# Mutations in a minibinder against thioredoxin-like protein YdfQ

The target is thioredoxin-like protein YdfQ from Fusobacteriaceae.

Target sequence: MELKEVKKGKFSFVYISRDDCSVCHVLLPKLKKLSERYPKADFIGIDLEVVPQAAGEFSVFSIPALIVYSEGKELYRGARFFNMGELEGKLDRYYSAIFD

Starting minibinder: GKKKKEELLRRFLEAVQEVNEMLDRYMETGDFSGFDAEGQRRLFRQRSKVNDLASEIEELGDEELQEIVDEEEEKLNQRFRRLYKEKREAKRRQ

In silico complex, binder last:
């Protein structure tokens, strides 16, 4: 899948990380569990050691990063530190607006 | 202590300087021929060292140090944002 196609889905989580990032490893299962609340969403993980050009494609300069897209539009962007409650509230609104 | 705070800040500023020197190589000339996959990995890995040191400094809870770190990180973020824009513009000119 080409990187730009990741943005085109109806509701996509794009998680940008690196394998040697311990914070990224701790955060990943929490975000995956959160994403299960949104059954029509896709979850795409990108490892910058494997695909370094993703940093430019998604304008990422720190990790871990989470970007949420719907049909090419960026709805959310966060990096390093995440307030899970605040994120969940935003995701609930976005998801309801798209699928309700 | 005081010596630990001074050492962490020194290491942080040195890491920031190294990232800026890497950015200068591309942004001062507009030449992205060396910005291949390995170059991008190297740049982002160096940026990550800055992030790690910033996190260590944040754990100290020192408000004055945190202000310095926040300012330096914002300047780097702006430079990275400009780098990506200029890379895109340089490709369009070819």
């Amino acid at each position: 899948m080409e990187l730009k196609e990741v943005k085109k889905g109806k509701f996509s989580f794009v998680y940008i990380s690196r394998d040697d990032c311990s914070v990224c490893h701790v955060l990943l299962p929490k975000l995956k569990k959160l994403s299960e609340r949104y059954p029509k969403a896709d979850f795409i993980g990108i490892d910058l050691e494997v695909v370094p050009q993703a940093a430019g494609e998604f304008s990422v300069f720190s990790i871990p990063a989470l970007i949420v897209y719907s049909e090419g539009k960026e709805l959310y962007r966060g990096a390093r530190f995440f307030n899970m409650g605040e994120l969940e509230g935003k995701l609930d609104r976005y998801y309801s607006a798209i699928f309700d | 202590g005081k010596k630990k705070k001074e050492e962490l800040l020194r290491r942080f500023l040195e890491a920031v300087q190294e990232v800026n020197e890497m950015l200068d190589r591309y942004m001062e000339t507009g030449d992205f021929s060396g910005f291949d996959a390995e170059g991008q990995r190297r740049l982002f890995r160096q940026r990550s060292k800055v992030n790690d040191l910033a996190s260590e400094i944040e754990e100290l809870g020192d408000e004055e140090l945190q202000e310095i770190v926040d300012e330096e990180e914002e300047k780097l973020n702006q430079r990275f944002r400009r780098l990506y824009k200029e890379k895109r513009e340089a490709k369009r000119r070819q």

All structures and binding outcomes here are computational predictions, not measurements.

(1) Following Y84->W, in helix 3, the binder is predicted to hold the target less tightly than the starting design. Neither sequence settles into a reliable pose, so contacts cannot explain the cost of the larger ring. The starting design remains the running best.

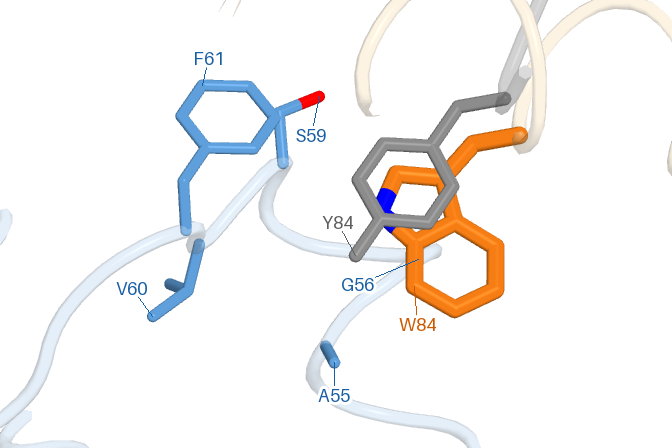
Y84->W near target A55, G56, S59, V60 and F61, with the old side chain in gray, the new one in orange and target residues in blue. Each close-up shows one of several predicted models, with close polar atoms joined by dashes; the text follows the consensus of the predictions, so the two can differ.

(2) The N51->D variant, altered in helix 2, looks like a better binder in the prediction. A well-defined pose now emerges, in which D51 hydrogen-bonds to target S62 and lies against target S62 and R80. Aspartate keeps the size of asparagine but adds a negative charge, which plausibly suits a loop hydroxyl and a nearby arginine. This mutant becomes the running best.

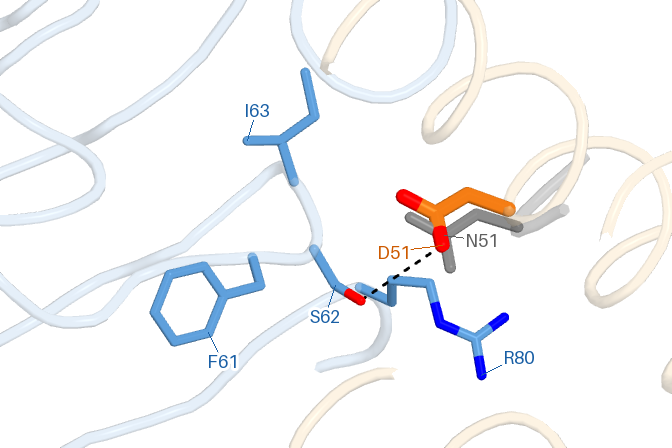
N51->D with target F61, S62, I63 and R80.

(3) The R47->K variant, also in helix 2, is a keeper, with better predicted binding. Like the arginine, K47 hydrogen-bonds to the backbone of target F61 and to target S62. It no longer rests against F61, and binder D51 loses its hydrogen bond to S62. The compact amine may fit this loop better, but the contacts do not account for the gain.

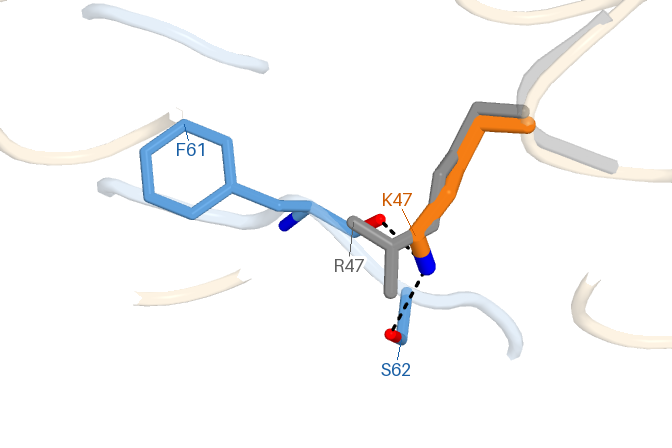
R47->K with target F61 and S62.

(4) In the D51->E/E58->N/E73->Q variant, the modelled bond with the target is far weaker than in the running best, and no reliable pose remains. Previously, D51 hydrogen-bonded to the backbone of target I63, E58 lay against target F81, and E73 in helix 3 formed a salt bridge with target R80. Lengthening one acid and neutralizing two others could each do harm. The mutant is discarded.

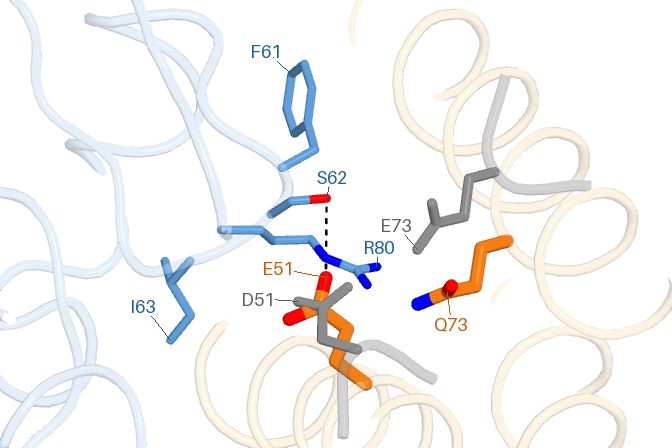
D51->E and E73->Q with target F61, S62, I63 and R80.

(5) Following S48->A, in helix 2, the binder is expected to bind more tightly. The serine's hydrogen bond to target R18 gives way to simple packing against that residue, and binder R41 gains a hydrogen bond to the backbone of target V50. Alanine favors helices and may let this one sit more snugly. The mutation is carried forward.

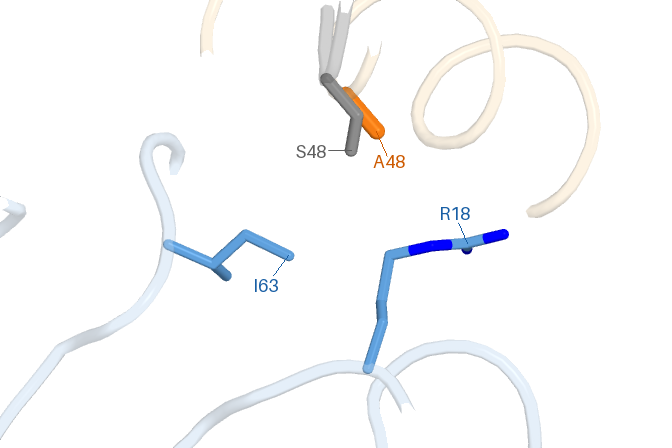
S48->A with target R18 and I63.

(6) The R45->F variant looks like a much worse binder than the running best in the model, which no longer places it with confidence. R45, in helix 2, formed a salt bridge with target E49 despite lying near the like charge of target R18. Phenylalanine removes both the repulsion and the bridge, and the result suggests that the bridge matters more. R45 stays.

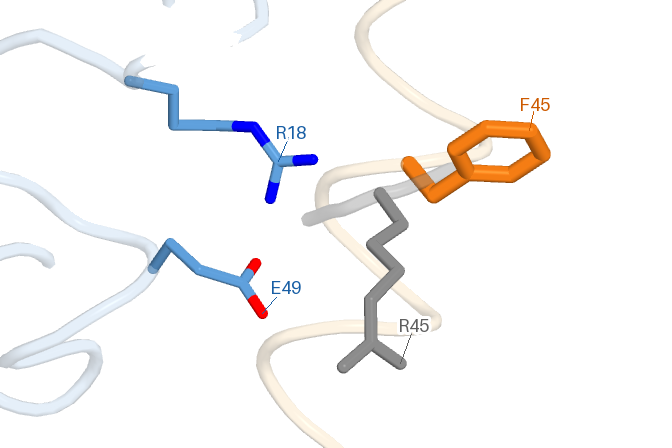
R45->F with target R18 and E49.

(7) The F44->Y/S55->V/E73->S variant is dropped, as it is predicted to bind worse. In helix 2, F44 touched target L48, A55 and F61, whereas Y44 touches P52 and A55. V55 exchanges the serine's hydrogen bond to target R80 for nonpolar contact with target V23 and F81. S73 reduces a salt bridge with R80 to a hydrogen bond. Binder D51 picks up a salt bridge to R80, while binder R41 loses its bond to target V50. No one mutation can be blamed.

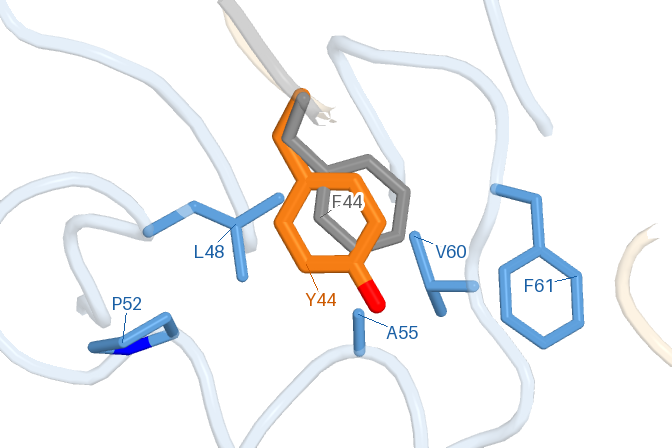
F44->Y with target L48, P52, A55, V60 and F61.

(8) In the Y84->W variant, now built on the current running best, the computed bond with the target is far weaker. Y84 rests on target G56 and F61, and W84 keeps both while also reaching A55. The added contact does not explain the loss, though the bulkier indole may fit poorly against the target helix. Tyrosine is retained.

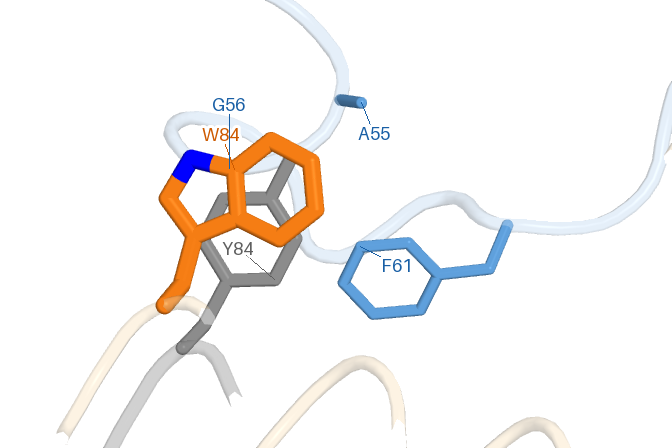
Y84->W with target A55, G56 and F61.

(9) Following A37->E/R88->K, the binder is predicted to bind more tightly. A37, in helix 2, only grazed target P52 and Q53, whereas the longer E37 lies against both and hydrogen-bonds to Q53. Position 88, in helix 3, has no lasting target contact with either side chain. E37 is the likelier contributor, although it is not tested alone. Both mutations enter the running best.

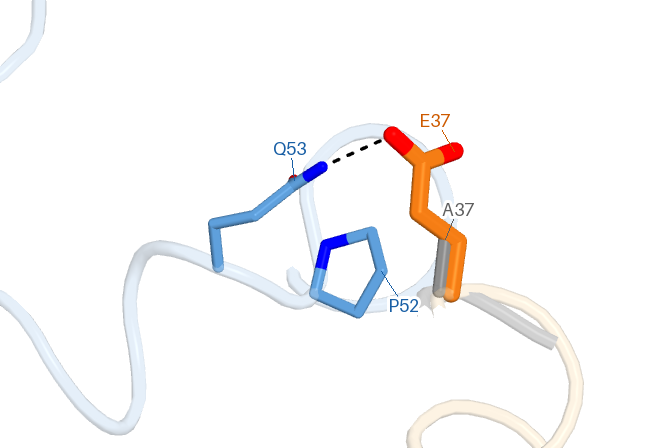
A37->E with target P52 and Q53.

(10) The F80->R variant looks like a far poorer binder in the prediction and has no dependable pose. Binder F80, in helix 3, sat against target F61. Replacing that aromatic ring with a charged group probably disrupts a hydrophobic contact that helps anchor the helix. The running best is unchanged.

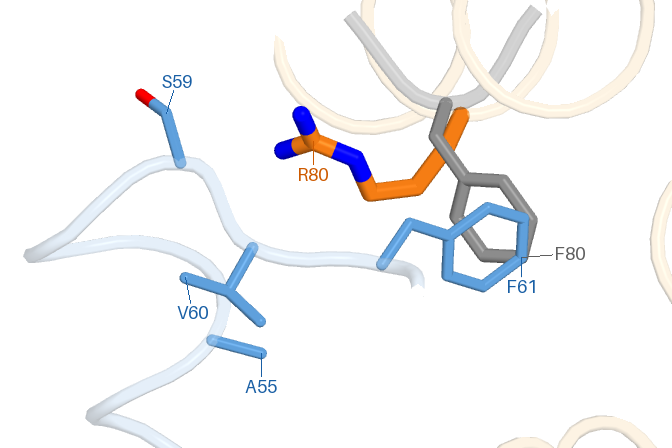
F80->R with target A55, S59, V60 and F61.

(11) The F80->E/R81->K variant is dropped, with much worse predicted binding and again no reliable pose. Binder R81 made only a glancing contact with target F61, so the loss of the F80 ring is the more likely cause. Together with the preceding mutant, this suggests that position 80 tolerates neither sign of charge.

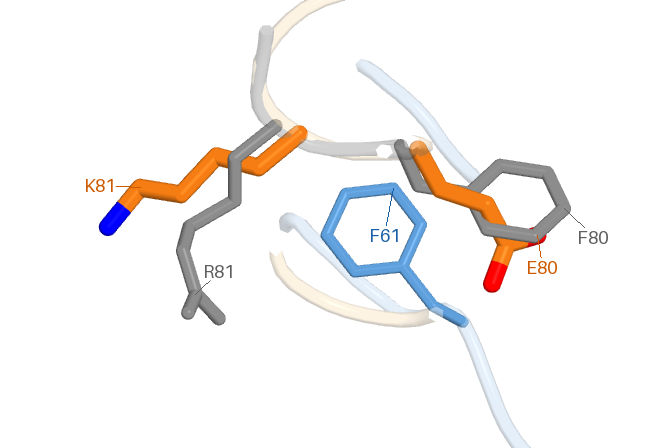
F80->E/R81->K with target F61.

(12) In the K47->S variant, the predicted bond with the target is far weaker, and the pose becomes uncertain. Both lysine and arginine at this position hydrogen-bond to the backbone of target F61 and to target S62. Serine is uncharged and probably too short to reach them. K47 is kept.

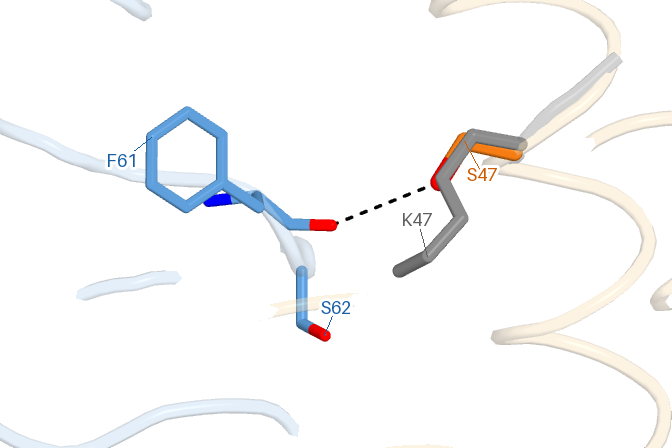
K47->S with target F61 and S62.

(13) Following F44->L/S55->H/K91->E, the binder is expected to bind more tightly. L44 sits on target P52 and A55, giving up the phenylalanine's contacts with target L48 and F61. H55 replaces the serine's hydrogen bond to target R80 with one to that residue's backbone, and packs against V23, R80 and F81. Position 91, in helix 3, stays clear of the target.

Nearby contacts also shift. Binder D70 takes over the salt bridge to target R80 from E73, which now hydrogen-bonds to target S62, and binder K47 gains contact with target F61. Binder E37 loses its hydrogen bond to target Q53, and D51 its packing on R80. The broader reach of H55 may help, but the credit cannot be divided. All three mutations are carried forward.

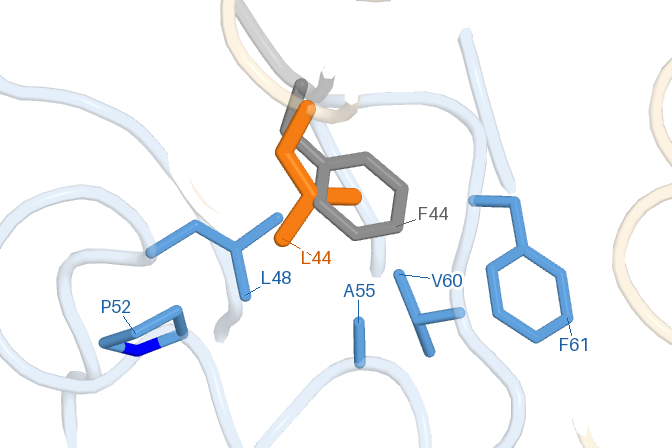
F44->L with target L48, P52, A55, V60 and F61.

(14) The L44->H variant looks like a much worse binder in the model. H44 still touches target P52 and A55, but a polar ring probably suits this nonpolar patch less well than leucine or phenylalanine. Binder R41 and N77 lose hydrogen bonds to target V50 and S62, respectively, and binder A48 leaves target R18 as R45 comes against it. L44 stays.

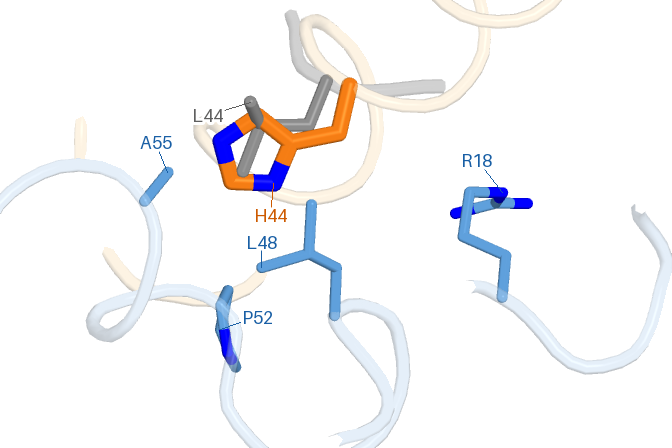
L44->H with target R18, L48, P52 and A55.

(15) The R41->E variant, in helix 2, is dropped for far worse predicted binding. R41 hydrogen-bonded to the backbone of target E49 and V50. E41 keeps the contact with target P52 and forms a salt bridge with target R18, but a carboxylate cannot donate hydrogen bonds to backbone carbonyls. The R45 salt bridge, A48 packing and E73 hydrogen bond also disappear from the binder's contacts. One new ion pair apparently cannot replace this network.

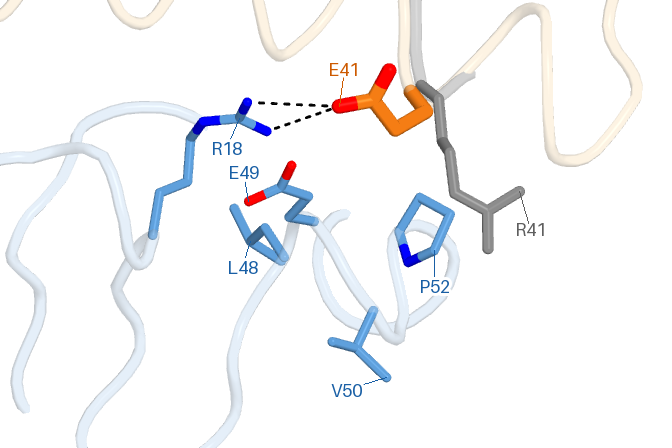
R41->E with target R18, L48, E49, V50 and P52.

(16) In the R11->Q variant, the computed bond with the target is about as strong as in the running best. Position 11 lies in helix 1, where neither side chain engages the target. Binder E37 regains its hydrogen bond to target Q53 and H55 loses touch with target F81, with no evident net effect. The mutation is not adopted.

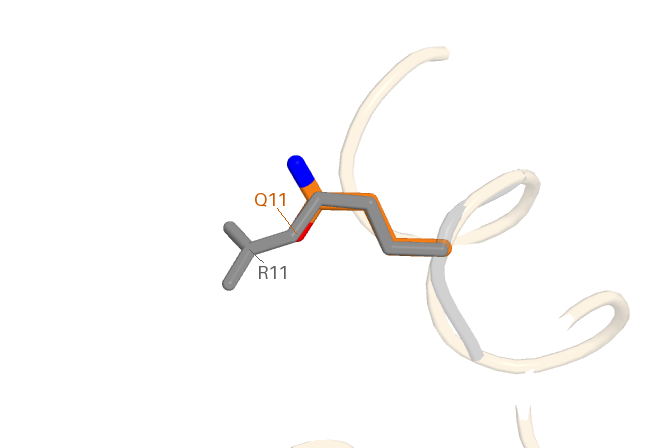
R11->Q, with no target residue close enough to be drawn.

(17) Following E37->D/E73->R/N77->A, the binder is predicted to bind far less tightly and in a different pose. E37 lay on target P52 and Q53, while D37 pairs with target R80. E73 touched R80 and hydrogen-bonded to target S62, while R73 ends up near the like charge of target K7. N77, in helix 3, also bonded to S62, while A77 rests on target G56. Losing both bonds to S62 and placing a positive charge by R80 may undermine the earlier pose. The mutant is discarded.

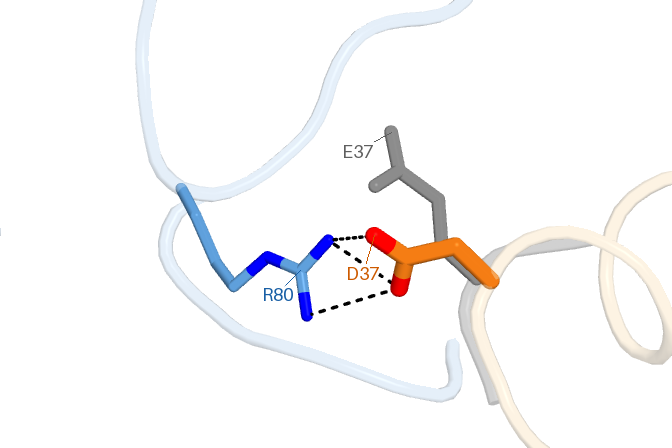
E37->D with target R80, the old binder being laid onto the new pose.

(18) The R11->E/H55->F/F80->M variant looks like a worse binder in the prediction. E11 makes no lasting target contact. F55 keeps the histidine's packing partners and adds target P64, but cannot hydrogen-bond to the backbone of target R80. M80 still touches target F61, though without a ring. The E37 hydrogen bond to target Q53 and the E73 salt bridge to R80 return, and binder L44 reaches target L48. Either interface mutation could outweigh these gains, and the running best stands.

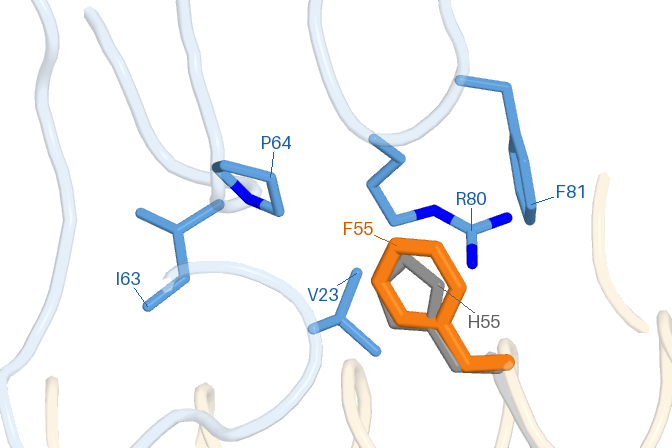
H55->F with target V23, I63, P64, R80 and F81.

(19) The Q17->E variant shows essentially no gain or loss in predicted binding. Neither side chain at this helix 1 position makes steady contact with the target, which fits the neutral result. The mutation is not adopted.

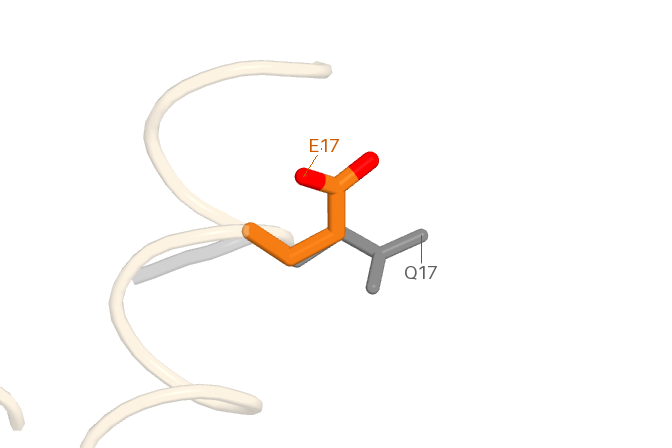
Q17->E, with no target residue close enough to be drawn.

The overall best is mutant 13, which carries A37->E/F44->L/R47->K/S48->A/N51->D/S55->H/R88->K/K91->E. It is predicted to bind far better than the starting design, through a confidently modelled interface.

Final minibinder: GKKKKEELLRRFLEAVQEVNEMLDRYMETGDFSGFDEEGQRRLLRQKAKVDDLAHEIEELGDEELQEIVDEEEEKLNQRFRRLYKEKKEAERRQ

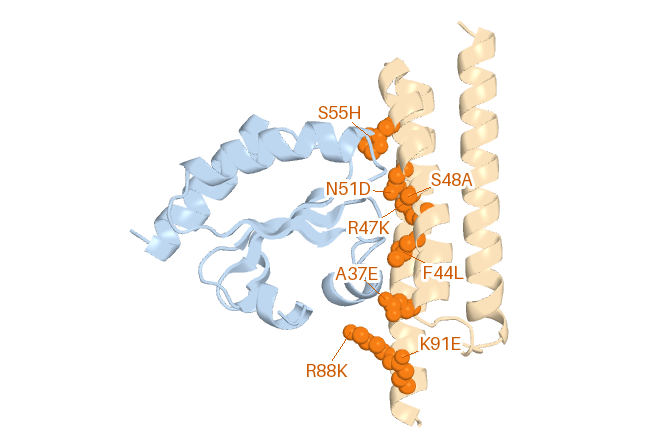
The final complex, with the target in pale blue, the binder in pale orange and side chains that differ from the start as orange spheres.

The predictions favor an interface built from binder helices 2 and 3 around the target's F61–I63 loop. Target F61 and the adjacent helix take nonpolar partners: F80 and Y84 on the binder, with leucine at 44 on target P52 and A55. The loop's backbone and S62 take hydrogen-bonding partners: a long basic residue at 47, preferably lysine, aspartate at 51, and E73 and N77. On one flank, arginines at 41 and 45 engage target E49 and V50, and a small alanine at 48 fits against target R18. On the other, the acids E58 and D70 pair with target R80, while H55 combines packing with a backbone hydrogen bond. H55 and the peripheral E37 are supported only in combination with other mutations.

The predictions disfavor charge at binder position 80, tryptophan at 84, histidine at 44, serine at 47, glutamate at 41 and phenylalanine at 45. Mutants that remove acids near target R80 also fare poorly, though those changes are never isolated. The single mutations at 11 and 17, away from the interface, make little predicted difference.